Interviewer: The target is a DUF2283 domain-containing protein from Bdellovibrionota: MKITYDKNADALYISINENADVSETEEIRPDLFIDKDKSGSLLGIEILGVSKQIPAEQLKNIKFEVA

The starting antibody Fv, numbered sequentially along each chain, is: VH: QVQLPESGPRLVKPSETLSLTCSVSGESIDLYGFTSTWIRQHPGKGLEWIGNIRPTGVTNYSPSLKTRLTISIDTSKNQFYLRLNSATAADTAVYYCARGRRGSTPDYNLIGSLHVWGQGTTVTVSS VL: DIVMTQSPLSLPVTPGEPASISCRSSQSVVSSNGKTLLDWYLQKPGQSPQLLIYLASNRASGVPDRFSGSGSGTYFTLKISRVEAEDVGVYYCMQSKYFPYTFGQGTKVEIK

Folding the sequences together gives this model.
């Protein structure tokens, strides 16, 4: 699983499975898109306009915890 | 005004790599929500979608070309590229680059719609 | 791959008369958010394609109101209420719900 933020595009991408072919990209709501394979399994999540919700400096401090 | 001139060699020998450049002017290629797309049209035939790339580098390729195809982007030059390895006569076509355009409201975030097209460049693969 | 089938493939027209082109998809092209991911493009002689209609029924910027699109699911229609000489060319539908994106075969509109 890979998370990338492109500062120039102001876009965050969460790649769940990099090895599968995307069959479909859907807009779930404004600025929220998902990539799915043929079976409907989630391959990635794209979020636009990220800096309008989270200051860019705080994106460097993402905390990931496994319970 | 957004413009998308295509450039590259117009004559390619069989088995060599077909390489094209799309130069984007009038807007930044790294604007979020915009995809950069290649389309081709064989002589006397209809349009064929080849693939696209997002500013983040995520690509989607036509399955029939996927094993030979690379689409890439260089945001510092405001360019995106097509490379098609192992060219054959079946790759002779007019090649277009195209992009979506984000509207002034969220209802016009059109990932797949192609608002702006280049003029097209003819590539001949001569056997 | 989604097959897009246009009818007719050739459409001779007389200026001032209406024209209609249909497009049928082999599967629904409606997204889960209810948007219909179907575009219409016109390629005039010697030119690049241009977007006419997006999301099945919305005219692109600068497109005259004599052009209208309709349909949902798997069947779509482009109508020209009064054909003008500048409307000649090849019309394509395209779906953008599933990769690879696919075009119809094209409908050549020409003056009779």
């Amino acid at each position: 699983m890979k998370i990338t933020y492109d500062k120039n595009a102001d876009a965050l991408y969460i790649s769940i499975n990099e090895n599968a072919d995307v069959s479909e990209t859907e807009e779930i709501r404004p600025d929220l898109f998902i990539d799915k394979d043929k079976s409907g399994s989630l391959l990635g999540i794209e979020i636009l306009g990220v800096s309008k919700q989270i200051p860019a400096e705080q994106l460097k401090n993402i905390k990931f915890e496994v319970a | 005004q957004v413009q998308l001139p295509e450039s590259g060699p117009r004559l390619v020998k069989p088995s060599e790599t077909l390489s094209l450049t799309c130069s984007v002017s009038g807007e930044s290629i790294d604007l979020y929500g915009f995809t950069s797309t290649w389309i081709r049209q064989h002589p006397g035939k209809g349009l064929e979608w080849i693939g696209n790339i997002r500013p983040t580098g995520v690509t989607n390729y036509s399955p029939s070309l996927k094993t030979r195809l690379t689409i890439s982007i260089d945001t510092s030059k405001n360019q995106f590229y097509l490379r098609l390895n192992s060219a054959t006569a079946a790759d002779t076509a007019v090649y277009y680059c195209a992009r979506g355009r984000r509207g002034s409201t969220p209802d016009y975030n059109l990932i797949g719609s192609l608002h702006v097209w280049g003029q097209g460049t003819t590539v001949t693969v001569s056997s | 791959d989604i097959v897009m089938t246009q009818s007719p493939l050739s459409l001779p027209v007389t200026p001032g008369e209406p024209a209609s082109i249909s497009c049928r998809s082999s599967q629904s092209v409606v997204s889960s958010n209810g948007k219909t991911l179907l575009d219409w493009y016109l390629q005039k002689p010697g030119q690049s394609p241009q977007l006419l209609i997006y999301l099945a029924s919305n005219r692109a910027s600068g497109v005259p109101d004599r052009f209208s699109g309709s349909g949902s699911g798997t069947y779509f229609t482009l109508k020209i209420s009064r054909v003008e000489a500048e409307d000649v060319g090849v019309y394509y539908c395209m779906q953008s719900k599933y990769f690879p994106y696919t075009f119809g075969q094209g409908t050549k509109v020409e003056i009779k």

Designer: Nothing here has been made or measured; structures and binding effects are all predictions.

Interviewer: Is predicted binding enhanced by light-chain p.Ser31Lys/p.Lys97Arg?

Designer: No, diminished. Lys31 in CDR-L1 only grazes the target, like serine. Arg97 in CDR-L3 keeps the salt bridge to target Glu24 but loses the packing, and light-chain Asn33 loses its hydrogen bond to target Glu27's backbone.

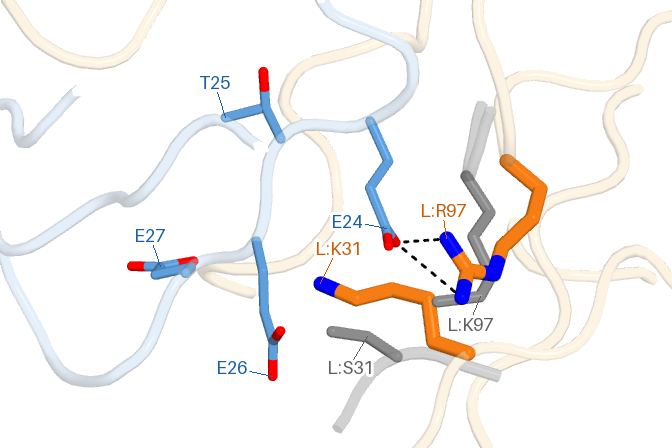
Light-chain p.Ser31Lys/p.Lys97Arg near target Glu24 to Glu27, with old side chains gray, new ones orange and target residues blue. In every panel, a dashed line is a polar contact in that particular model; the text goes by what most predictions agree on, which may be fewer bonds.

Interviewer: Is heavy-chain p.Arg54Tyr with light-chain p.Lys97Arg predicted to bind better?

Designer: No, worse. Arg54 in CDR-H2 forms salt bridges with target Asp35 and Glu46, which neutral tyrosine cannot. Arg97 gains one to target Glu26, apparently without compensating.

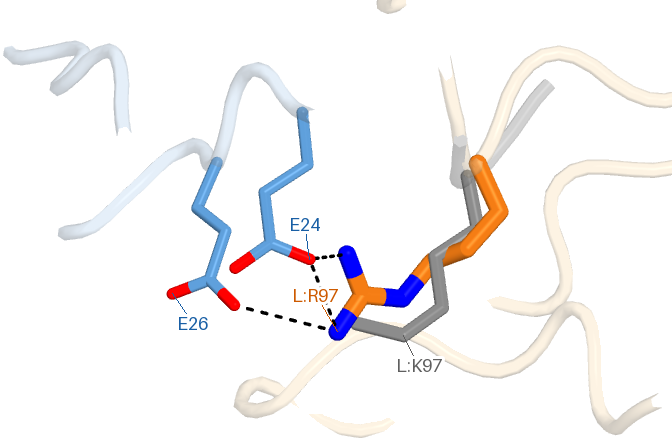
Light-chain p.Lys97Arg beside target Glu24 and Glu26.

Interviewer: Is heavy-chain p.Arg54Tyr with light-chain p.Lys35His better, worse or the same in modelled binding?

Designer: Far worse, with no reliable placement on the target. Besides Arg54, it removes CDR-L1's Lys35, which pairs with target Glu27. Losing both charges plausibly costs too much.

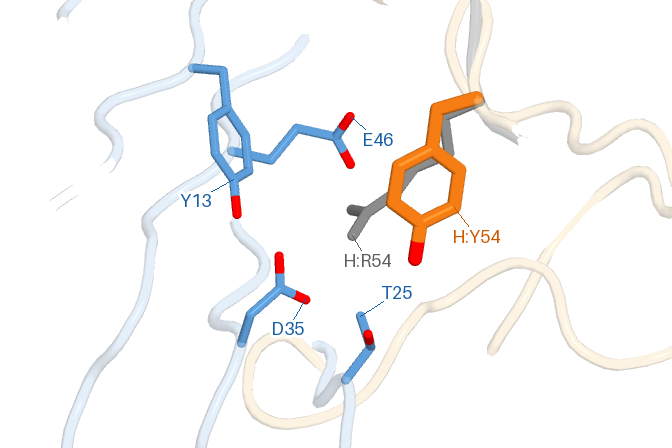
Heavy-chain p.Arg54Tyr overlaid on the parent's pose, near target Asp35 and Glu46.

Interviewer: True or false: heavy-chain p.Phe34Tyr/p.Gly112Phe weakens predicted binding.

Designer: False, it strengthens it, and this becomes the parent sequence. Phe112 in CDR-H3 rests against target Thr25, where glycine offered no side chain. Position 34 in CDR-H1 makes no lasting contact either way. The added packing may explain the gain, though neither change is tried alone.

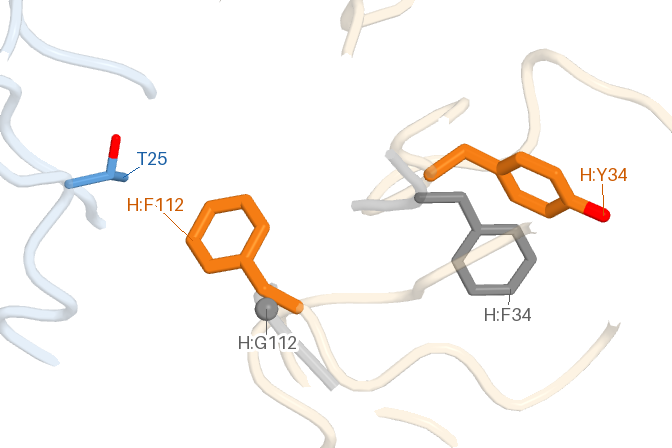
Heavy-chain p.Phe34Tyr/p.Gly112Phe with target Thr25.

Interviewer: With heavy-chain p.Tyr32Ile/p.Arg54Gln, is modelled binding tightened or loosened?

Designer: Greatly loosened, by the look of it, and no convincing pose emerges. The design gives up CDR-H1's Tyr32 ring, which lies against target Leu48 and Gly49, along with Arg54's charge.

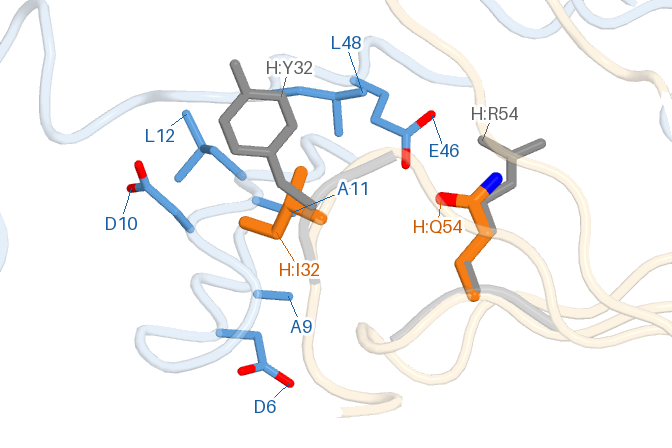
Heavy-chain p.Tyr32Ile/p.Arg54Gln overlaid on the parent's pose, near target Ala9, Glu46 and Leu48.

Interviewer: Judge heavy-chain p.Thr56Val/p.Leu110Tyr: does predicted binding drop?

Designer: No, it climbs, and both changes join the parent sequence. Val56 in CDR-H2 meets target Ala11 and Tyr13 just as threonine does; swapping a hydroxyl for a methyl may suit that nonpolar patch. Position 110 in CDR-H3 has no consistent contact before or after, so the contacts leave the gain unexplained.

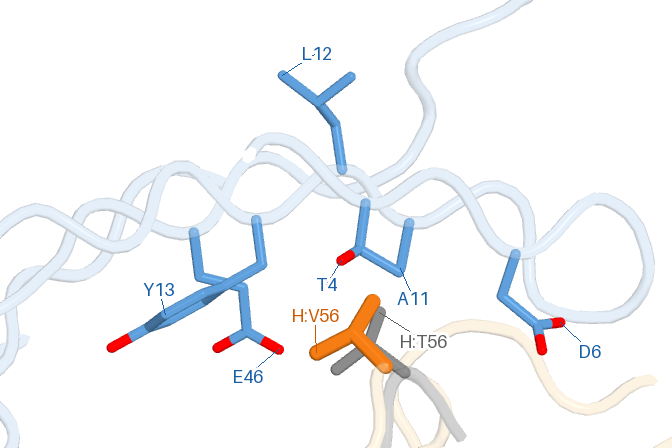
Heavy-chain p.Thr56Val beside target Ala11 and Tyr13.

Interviewer: Does heavy-chain p.Tyr32His with light-chain p.Asn33Lys enhance predicted binding?

Designer: No, it diminishes it. In this parent, Tyr32 also hydrogen-bonds to target Asp31, whereas His32 holds nothing steadily. Lys33 in CDR-L1 trades asparagine's hydrogen bonds with target Glu27 for contact with Ile28, and light-chain Lys35 loses its salt bridge.

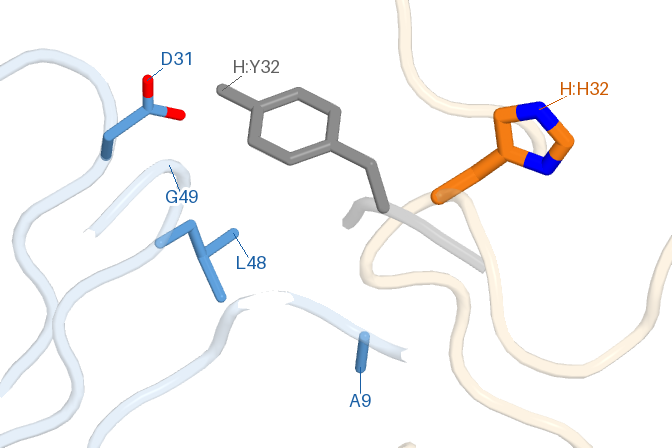
Heavy-chain p.Tyr32His near target Asp31, Leu48 and Gly49.

Interviewer: Is heavy-chain p.Phe112Tyr with light-chain p.Phe99Val the better predicted binder?

Designer: No, the worse. Tyr112 loses phenylalanine's packing on target Thr25 and Phe33, perhaps because its hydroxyl fits poorly. In CDR-L3, Phe99 spans target Val22 to Thr25; the smaller valine keeps the backbone hydrogen bond to Ser23 but packs only there.

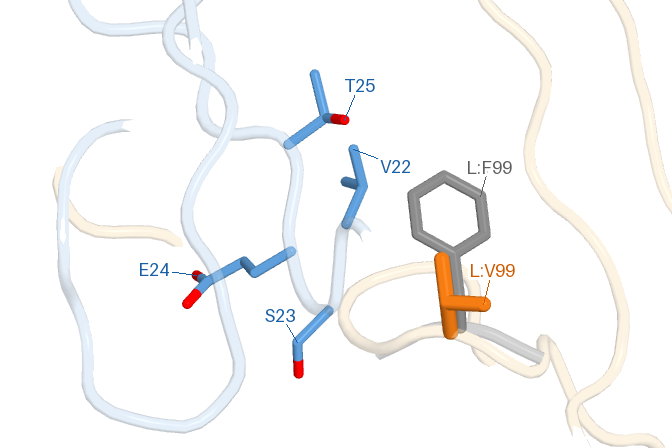
Light-chain p.Phe99Val along target Val22 to Thr25.

Interviewer: How does heavy-chain p.Leu31Tyr/p.Phe112Val compare in modelled binding?

Designer: Worse. Tyr31 in CDR-H1 loses leucine's contact with target Asn8 and Ala9, and Val112 seems too short to replace the ring. Heavy-chain Tyr110 now meets target Glu27 and Phe33, evidently not enough.

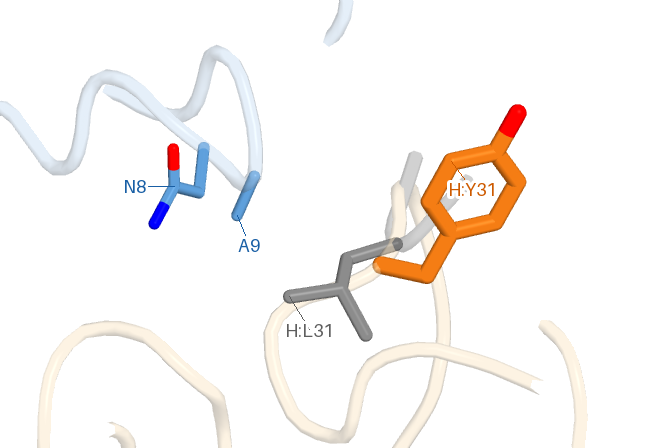
Heavy-chain p.Leu31Tyr near target Asn8 and Ala9.

Interviewer: True or false: heavy-chain p.Arg54Thr/p.Val56His makes a weaker predicted binder.

Designer: True, much weaker. Thr54 forfeits arginine's salt bridges. His56 hydrogen-bonds to target Glu46 and touches Asp6, but leaves Ala11 and Tyr13, while heavy-chain Val58 also loses target Tyr13. A hydrogen bond seems a poor substitute for charge pairing and nonpolar packing.

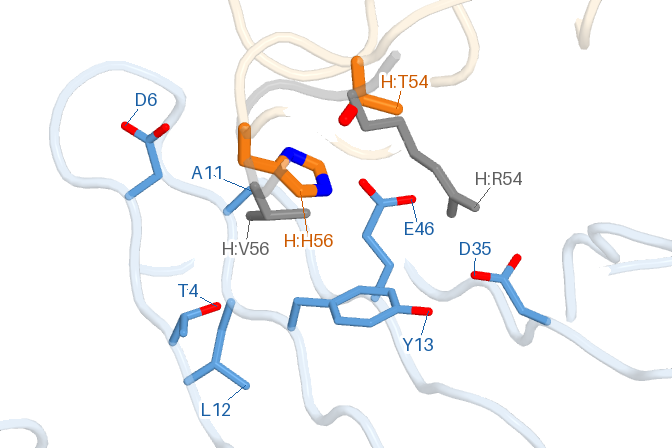
Heavy-chain p.Arg54Thr/p.Val56His near target Ala11, Tyr13, Asp35 and Glu46.

Interviewer: Does heavy-chain p.Tyr32Phe with light-chain p.Lys97His tighten or loosen computed binding?

Designer: It appears to loosen it. Phe32 lacks the hydroxyl for bonding to target Asp31 and loses its packing too. His97, mostly uncharged, touches target Glu24 without lysine's salt bridge. Either could be responsible.

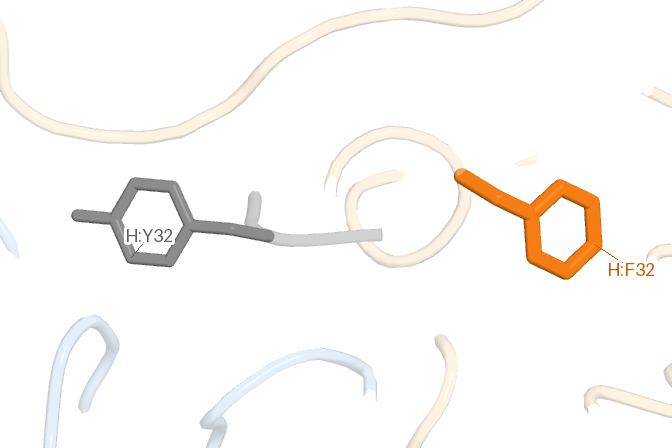
Heavy-chain p.Tyr32Phe, with the parent overlaid on the new pose and no target residue close enough to draw.

Interviewer: Judge heavy-chain p.Tyr32His/p.Asn60Met: does predicted binding fall?

Designer: Yes, steeply. Of tyrosine's partners, His32 retains only target Leu48. Met60 in CDR-H2 packs against target Val22, which asparagine merely brushes, but an added contact need not mean a better design.

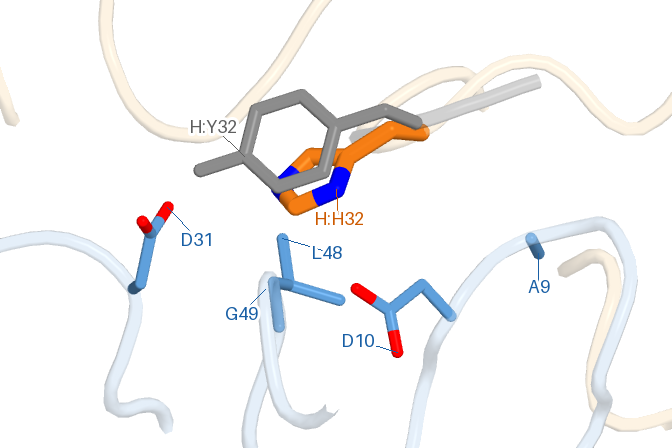
Heavy-chain p.Tyr32His near target Ala9, Asp31, Leu48 and Gly49.

Interviewer: Is modelled binding enhanced by heavy-chain p.Leu31Ile with light-chain p.Tyr98His?

Designer: No, essentially unaltered, so the parent sequence stays. Ile31 only skims target Asn8 and Ala9, while His98 in CDR-L3 lies against target Glu24 as tyrosine does. Both positions seem to tolerate similar shapes.

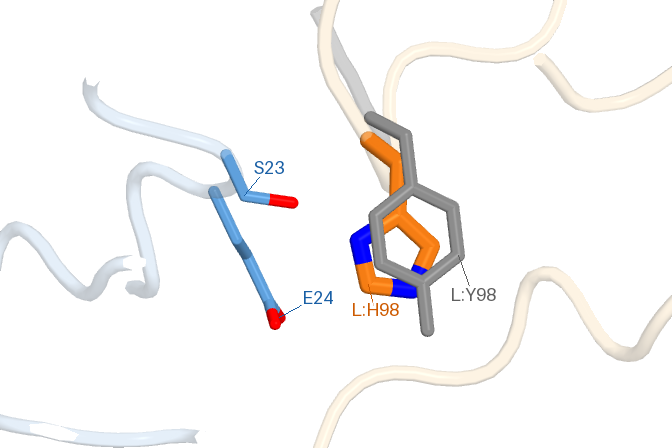
Light-chain p.Tyr98His beside target Ser23 and Glu24.

Interviewer: Is heavy-chain p.Asn60Met/p.Arg102Ile predicted to bind better?

Designer: No, far worse. Ile102 in CDR-H3 preserves arginine's packing on target Phe33 but not its salt bridge to Glu46. The charge probably matters, although Met60, again on target Val22, may share the blame.

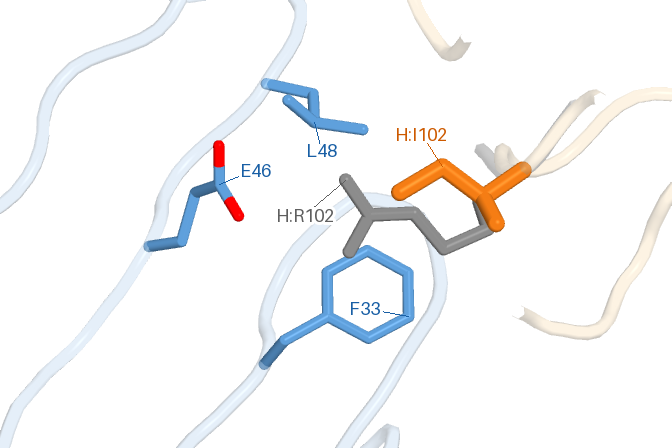
Heavy-chain p.Arg102Ile near target Phe33, Glu46 and Leu48.

Interviewer: Is heavy-chain p.Arg102Asn with light-chain p.Lys97His better, worse or the same in predicted binding?

Designer: Much worse. Asn102 makes no stable contact, and His97 again lacks the salt bridge to target Glu24. Heavy-chain Tyr34 picks up target Glu46 and Leu48, but heavy-chain Tyr32 loses its Asp31 hydrogen bond and its packing on Leu48 and Gly49.

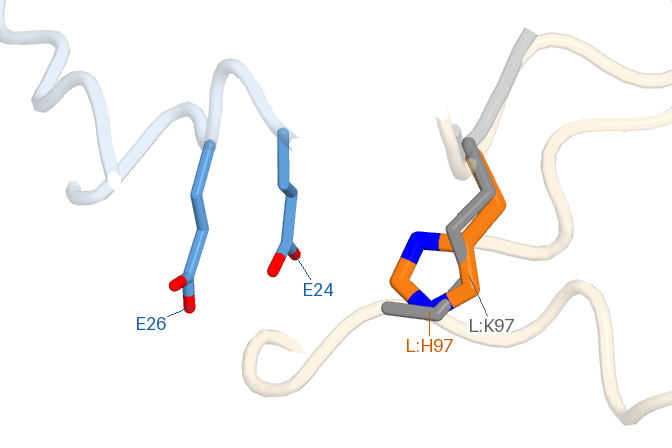
Light-chain p.Lys97His near target Glu24 and Glu26.

Interviewer: Which design is best overall?

Designer: The one carrying heavy-chain p.Phe34Tyr/p.Thr56Val/p.Leu110Tyr/p.Gly112Phe. It is predicted to bind far better than the start, with moderate confidence in its interface: VH: QVQLPESGPRLVKPSETLSLTCSVSGESIDLYGYTSTWIRQHPGKGLEWIGNIRPVGVTNYSPSLKTRLTISIDTSKNQFYLRLNSATAADTAVYYCARGRRGSTPDYNYIFSLHVWGQGTTVTVSS VL: DIVMTQSPLSLPVTPGEPASISCRSSQSVVSSNGKTLLDWYLQKPGQSPQLLIYLASNRASGVPDRFSGSGSGTYFTLKISRVEAEDVGVYYCMQSKYFPYTFGQGTKVEIK

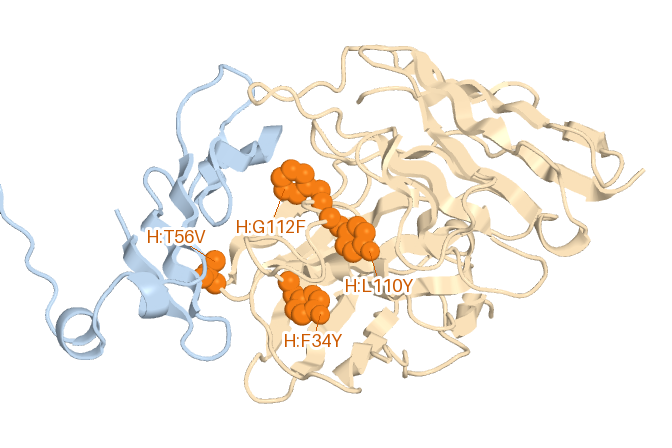
The final complex, with target pale blue, binder pale orange and changed side chains as orange spheres.

Interviewer: What does this target want from a binder?

Designer: The predictions favor positive charges facing its acidic residues: heavy-chain Arg54 at target Asp35 and Glu46, heavy-chain Arg102 at Glu46, and light-chain Lys35 and Lys97 at Glu27 and Glu24. Light-chain Asn33 supports these with hydrogen bonds to target Glu27.

They also favor well-fitted rings: heavy-chain Tyr32, bonding to target Asp31 and covering Leu48 and Gly49; heavy-chain Phe112 on target Thr25 and Phe33; and light-chain Phe99 along target Val22 to Thr25. Small nonpolar residues at heavy-chain 56 and 58 suit the patch around target Tyr13.

Since the changes come in pairs, individual roles remain inferences. Still, the predictions argue against neutralizing those charges, replacing those rings even with close relatives, or assuming that another lysine or arginine will help simply because the surface is acidic.